# Redesigning a minibinder against a MoaD/ThiS family protein

The target is a bacterial MoaD/ThiS family protein.

Target sequence: MMRLTIKLFGPQAAAAACDTVEVELDDDKATCRDLRLALAQACPAVAQTLDASRFAVNCELVDEDHPVEARDEIALIGMVSGG

Starting binder sequence: SRRARRIALRMLGLFASEKHRRRKEALLADPGFARMEEPPPAEDPNDPADRDFAMLTRIMARLLNQ

The two are predicted to dock like this:
Amino acid sequence: MMRLTIKLFGPQAAAAACDTVEVELDDDKATCRDLRLALAQACPAVAQTLDASRFAVNCELVDEDHPVEARDEIALIGMVSGG
Amino acid sequence: SRRARRIALRMLGLFASEKHRRRKEALLADPGFARMEEPPPAEDPNDPADRDFAMLTRIMARLLNQ
């Protein structure tokens, strides 16, 4: 098990009432797809906007198959709807 | 590219203040920003809003440099 810290911004941080969310994932072959599921369970306040959001890993926007590791800097980037 | 610019514009709603949104818009309009390898660091590293701005700006610059 590894523990990841996910940085939140703007309306998602406001909805969660916090700047970060801690999630735990299996150490083996975890990806952003796995992270998205774990984040939805750990922070229901952002679950409704997660499908429209992307992850940034080490300041690079990545796809769902991108691996995540315990040392990564991870942020959730919510996209403004209606765009 | 145009697609990357559209994504960067959608990120405007992530900035907490109008000051930072205007700074972001000005940076995106600067042709030198897309060629910038390292965007500037936080103006006040002890201010969470300035740290957030610096992080979001770095993400946008990397997106536009592709």

Every structure and binding effect described here is a computed prediction, not a measurement.

1. What happens to binding if we make the replacement A54E in the binder? Prediction: it improves. Position 54, in the binder's third helix, has no steady contact with the target as either alanine or glutamate. Elsewhere, binder L14 loses its contact with target G78. Glutamate may suit an exposed helix surface, but the contacts do not explain the gain. This design becomes the incumbent, the best so far and the base for further replacements.

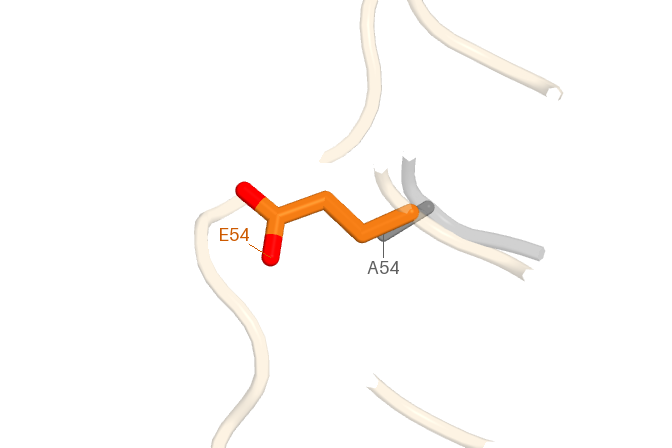
Binder A54E, with the old side chain gray and the new one orange; target residues are blue in close-ups, but none is near enough to appear here. Each close-up shows one of several predicted models, with close polar atoms joined by dashes; only those that persist from model to model count as bonds in the text.

2. Should we expect L56F and L63F to leave binding intact, or change it? Prediction: change it, much for the worse. In the incumbent, these third-helix leucines rest against target F9 and L61, respectively. With both replaced, the binder cannot be placed on the target with confidence. Phenylalanine is also hydrophobic, but its larger, rigid ring may not fit at one or both sites. Both leucines stay.

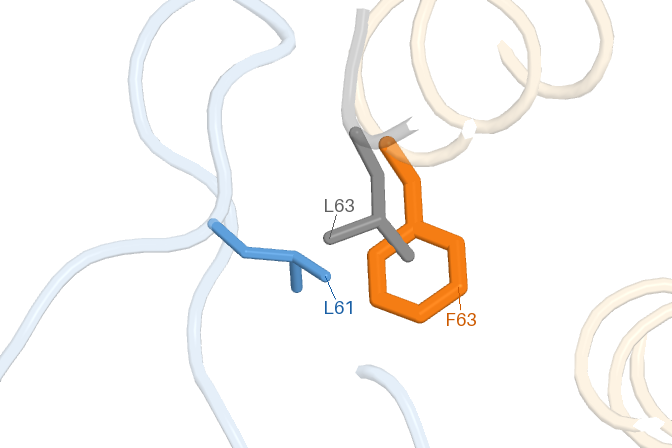
Binder L63F beside target L61.

3. Would A16R and D44N make the binder better? Prediction: probably, yes. Both positions lie in loops, and neither has a steady target contact beforehand. Binder N44 still has none, but R16 forms a salt bridge with target D19 while also approaching the positively charged target K7. The attraction plausibly outweighs the repulsion, although the effects of the two replacements cannot be separated. Both enter the incumbent.

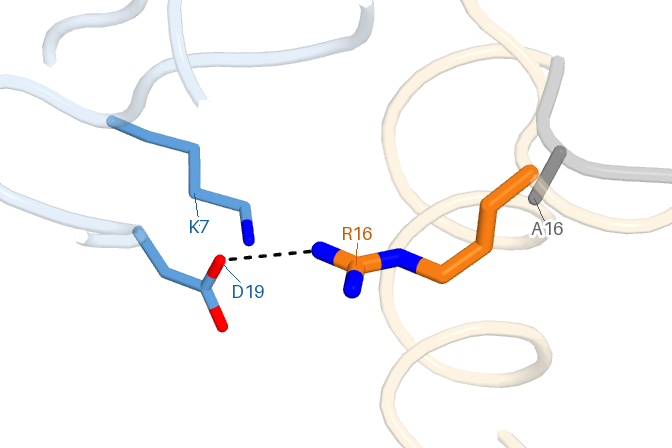
Binder A16R with target K7 and D19.

4. True or false: I7T, A29R and D47N would cost the binder some of its binding. Prediction: true, binding weakens. In the first helix, threonine 7 keeps the isoleucine's contact with target M79 and adds a hydrogen bond to the backbone of target V80. Binder positions 29, in the second helix, and 47, in a loop, stay out of steady contact. The pose shifts: binder R10 trades target M79 for V80, binder L14 trades target I77 for G10, and binder M11 reaches target F9. The new hydrogen bond may not make up for the rearranged packing. The incumbent stands.

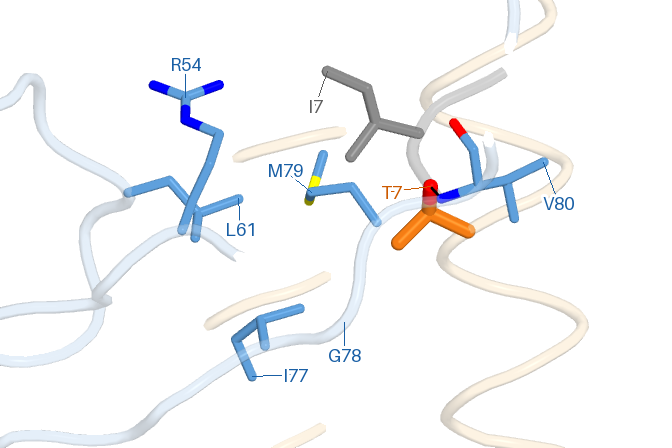
Binder I7T among target R54, L61, I77, G78, M79 and V80.

5. Is it true that E38K and M55I would leave binding unaffected? Prediction: no, binding would drop sharply. Binder E38 is a loop residue with no regular partner on the target, while M55, in the third helix, lies against target K7, F9 and E73. No reliable bound arrangement emerges for this design. The charge reversal, the shorter branched side chain or their combination could be responsible, and neither replacement is kept.

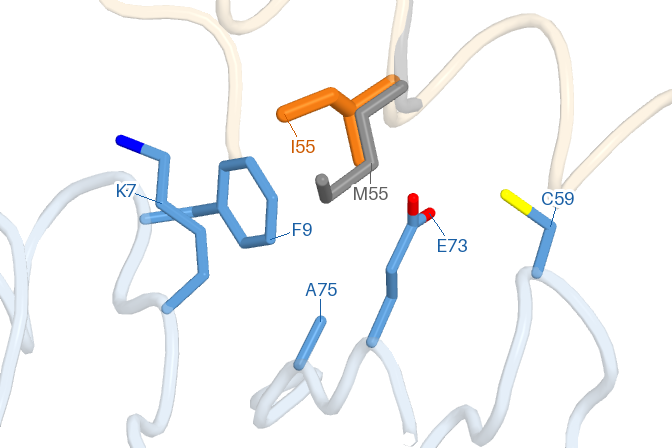
Binder M55I with target K7, F9, C59, E73 and A75.

6. True or false: relative to the incumbent, R10W, R58P and R62K would favor binding. Prediction: false; they would strongly disfavor it. In the incumbent's first helix, R10 touches target M79. In its third, R58 and R62 both lean on target C59, and R62 also hydrogen-bonds to the backbone of target N58. The new pose is too uncertain to read contacts from. Proline is a natural suspect because it interrupts a helix's backbone hydrogen bonds, but it is not tested alone. All three arginines remain.

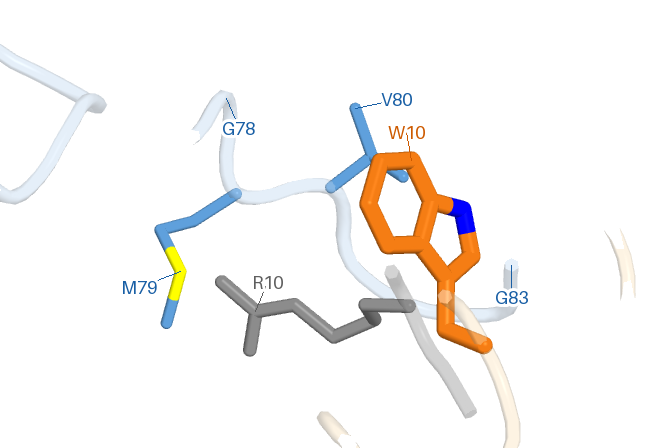
Binder R10W near target G78, M79, V80 and G83.

7. What happens to binding if we go with L14T? Prediction: it gets much weaker. Binder L14, in the first helix, sits against the hydrophobic target residues F9 and I77, whereas threonine touches only target G10. The binder shifts, losing the salt bridge from its R16 to target D19 and the hydrogen bond from its R62 to target N58. Binder D52 also ends up near the like-charged target D19. Binder F15 and I59 pick up contacts with target F9 and I77, apparently without making up the loss. The leucine seems to anchor the pose in a way that small, polar threonine cannot, and it stays.

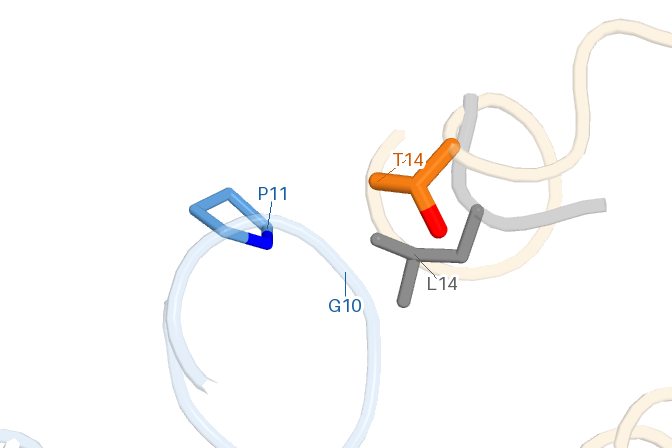
Binder L14T with target G10 and P11, the old binder overlaid on the new pose.

8. Should we expect I7T and M55I to preserve binding, or change it? Prediction: change it, for the worse. Binder position 7 touches target M79 with either side chain. At binder position 55, isoleucine keeps target F9 but lacks methionine's contacts with target K7 and E73. That shorter reach could matter, as could the added polarity at position 7, and this pairing cannot tell us which. The incumbent is unchanged.

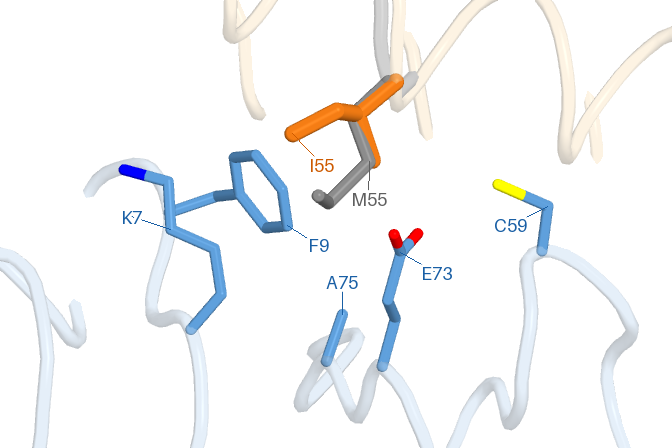
Binder M55I alongside target K7, F9, C59, E73 and A75.

9. Would I7T on its own make the binder better? Prediction: probably not; it looks worse. The contact with target M79 persists, binder L14 gains a backbone-to-backbone hydrogen bond with target G10, and binder R16 moves away from target K7. None of this obviously accounts for a loss. In this background, threonine may simply offer the target's methionine less hydrophobic surface. The result also means that design 8 cannot be blamed on M55I with any certainty. The incumbent holds.

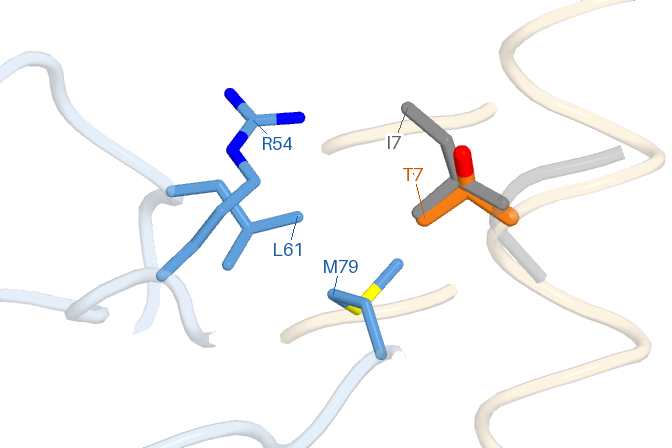
Binder I7T with target R54, L61 and M79.

10. True or false: R10Q, D52W and R62M would cost the binder some of its binding. Prediction: true, and the loss is large. In the incumbent, third-helix D52 forms a salt bridge with target K7 and touches target F9. Tryptophan removes that charge and adds considerable bulk. Methionine cannot reproduce an arginine side chain's hydrogen bond to the backbone of target N58, and glutamine shortens the residue that meets target M79. Any of these could contribute, but the design yields no trustworthy pose in which to check, and it is set aside.

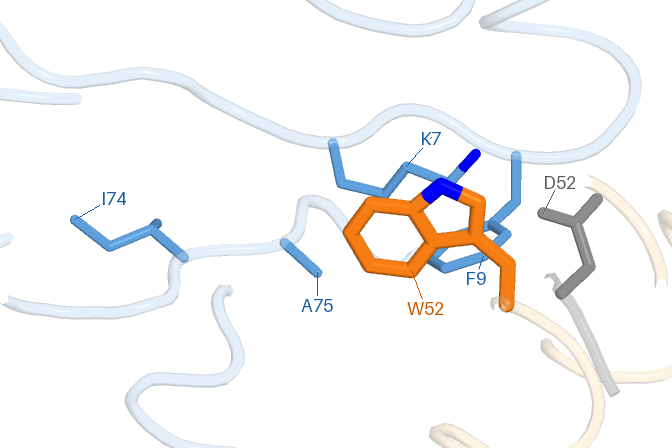
Binder D52W with target K7, F9, I74 and A75, the variant overlaid on the earlier design's pose.

11. Is it true that I7F, R10N and M11I would leave binding unaffected? Prediction: no, binding would fall steeply. All three sit in the first helix. Binder F7 extends beyond target M79 to R54, L61 and I77, and binder N10 keeps target M79 while hydrogen-bonding to the backbone of target G78 and V80. Binder I11, however, only grazes target I77, where methionine sits in steady contact. That looser fit may be costly, as may asparagine's low preference for helices, though neither is isolated. Extra contacts do not guarantee better predicted binding, and the incumbent stays.

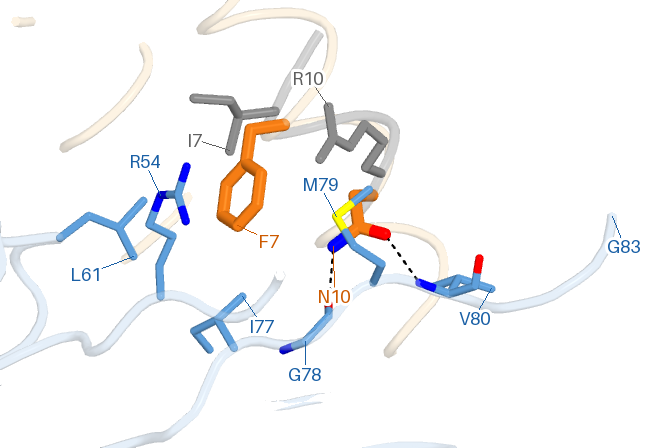
Binder I7F and R10N among target R54, L61, I77, G78, M79, V80 and G83.

12. True or false: relative to the incumbent, I7T, K24A and D30S would favor binding. Prediction: true. Binder T7 meets target M79, as the isoleucine does. Binder positions 24, in the second helix, and 30, in a loop, have no steady target contact before or after, so the contacts offer no explanation. Since I7T alone is predicted to hurt, the benefit presumably involves one or both companions, perhaps through the binder's own structure. All three replacements are carried forward.

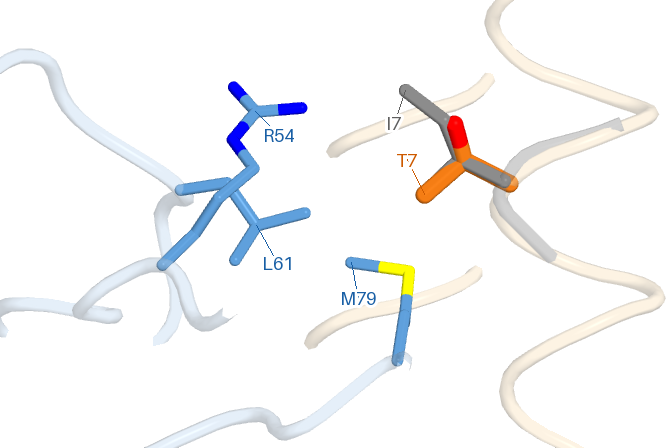
Binder I7T beside target R54, L61 and M79.

13. What happens to binding if we go with L14I and D52E? Prediction: it gets far weaker. Isoleucine at binder position 14 keeps target F9 but exchanges target I77 for G78. Glutamate at binder position 52 also keeps target F9, but loses the salt bridge to target K7. The bridge from binder R16 to target D19 disappears as well. Both replacements preserve chemical class, which suggests that branching or length matters at one or both sites. Neither is adopted.

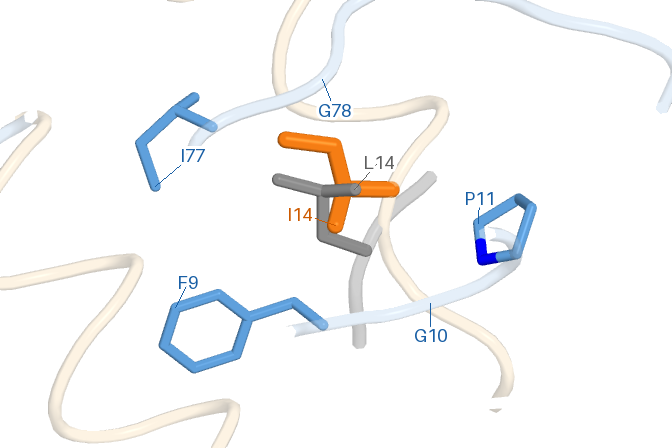
Binder L14I with target F9, G10, P11, I77 and G78.

14. Should we expect P40A and M55I to leave binding intact, or change it? Prediction: change it, for the better. Binder position 40 is in a loop, with no lasting target contact as proline or alanine. Binder I55 holds on to target F9 and gives up target E73, so no added contact explains the gain. Given designs 5 and 8, M55I looks acceptable in some backgrounds without being a clear benefit in itself. Both replacements join the incumbent.

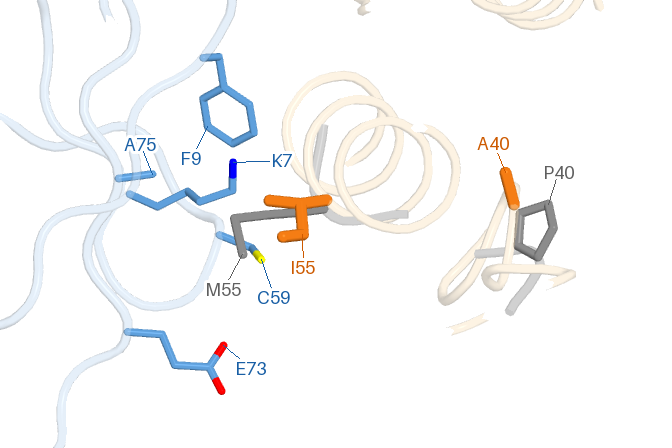
Binder M55I and P40A, with target K7, F9, C59, E73 and A75.

15. Would L56R make the binder better? Prediction: probably not; it looks far worse. Binder L56 lies against target F9, and with arginine there the design has no dependable bound pose. A long, charged side chain probably fits poorly in this hydrophobic spot. Together with design 2, which includes phenylalanine here, this hints that size matters as well as hydrophobicity. The leucine is retained.

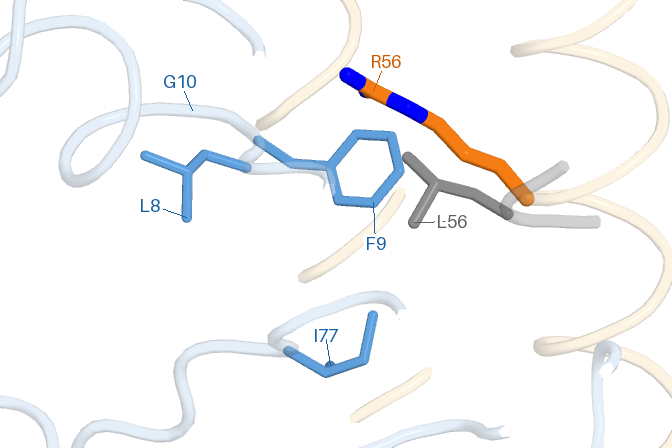
Binder L56R near target L8, F9, G10 and I77.

16. True or false: L14F would cost the binder some of its binding. Prediction: true, binding declines. Phenylalanine keeps the leucine's contacts with target F9 and I77 and adds target P11 and G78, so the contacts alone do not explain the decline. The predicted penalty is milder than for threonine, as though the ring supplies suitable chemistry in a less suitable shape. The incumbent keeps L14.

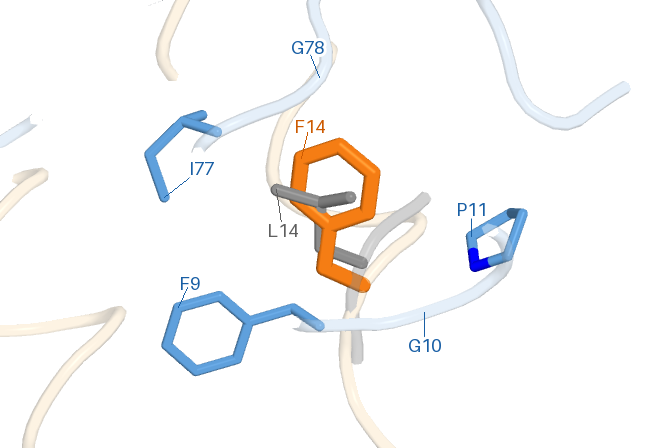
Binder L14F with target F9, G10, P11, I77 and G78.

17. Is it true that G13E and D52E would leave binding unaffected? Prediction: no, binding would drop. Binder position 13, in the first helix, only brushes target P11 either way. Binder E52 again touches target F9 without forming the salt bridge to target K7. Elsewhere, binder T7 loses target M79 and binder L14 loses target F9, while binder I55 and I59 gain target K7 and I77, respectively. Glutamate's extra length may misplace its charge, although D52E is never tested alone. Neither replacement is kept.

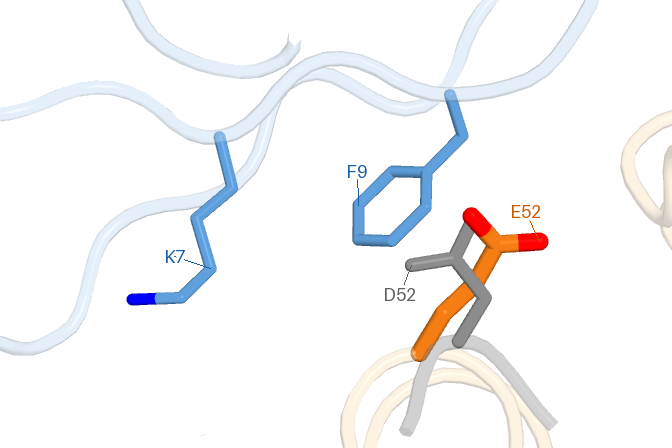
Binder D52E with target K7 and F9.

The best design overall is design 14, which is predicted to bind far better than the starting binder and has a confidently modelled interface. It carries I7T, A16R, K24A, D30S, P40A, D44N, A54E and M55I.

Final binder sequence: SRRARRTALRMLGLFRSEKHRRRAEALLASPGFARMEEPAPAENPNDPADRDFEILTRIMARLLNQ

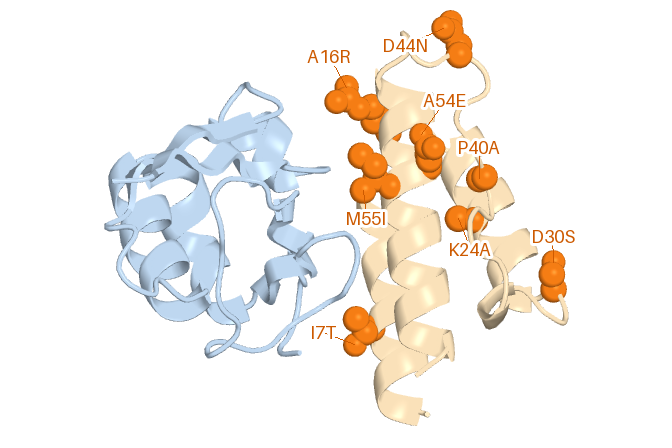
The final complex, with the target pale blue, the binder pale orange and the side chains that differ from the start shown as orange spheres.

What does this target want from a binder? The predictions favor closely fitted aliphatic side chains on its hydrophobic surface. Binder L14, I55 and L56 cover target F9, and binder M11 and L14 cover target I77. Binder I59 meets target A56, C59 and L61, with binder L63 also against target L61. The clearest preferences are for leucine at binder positions 14 and 56, where every single replacement tried lowers predicted binding. Positions 7 and 55 accept threonine and isoleucine, respectively, depending on the rest of the sequence.

Around that core, the predictions favor designs with aspartate at binder position 52 for target K7, arginine at 16 for target D19, and arginines at 58 and 62 against target C59, the latter also bonding to the backbone of target N58. Support for these polar residues comes from combined replacements, so it is less direct.

The predictions argue against a small polar or aromatic residue at binder position 14 and against arginine at 56. More tentatively, they discourage paired phenylalanines at 56 and 63, a longer side chain at 52, isoleucine at 11 or 14, and proline in the third helix. Every predicted improvement includes a replacement with no steady target contact, so the favored approach is to preserve the core fit while exploring the binder's loops and outer surface.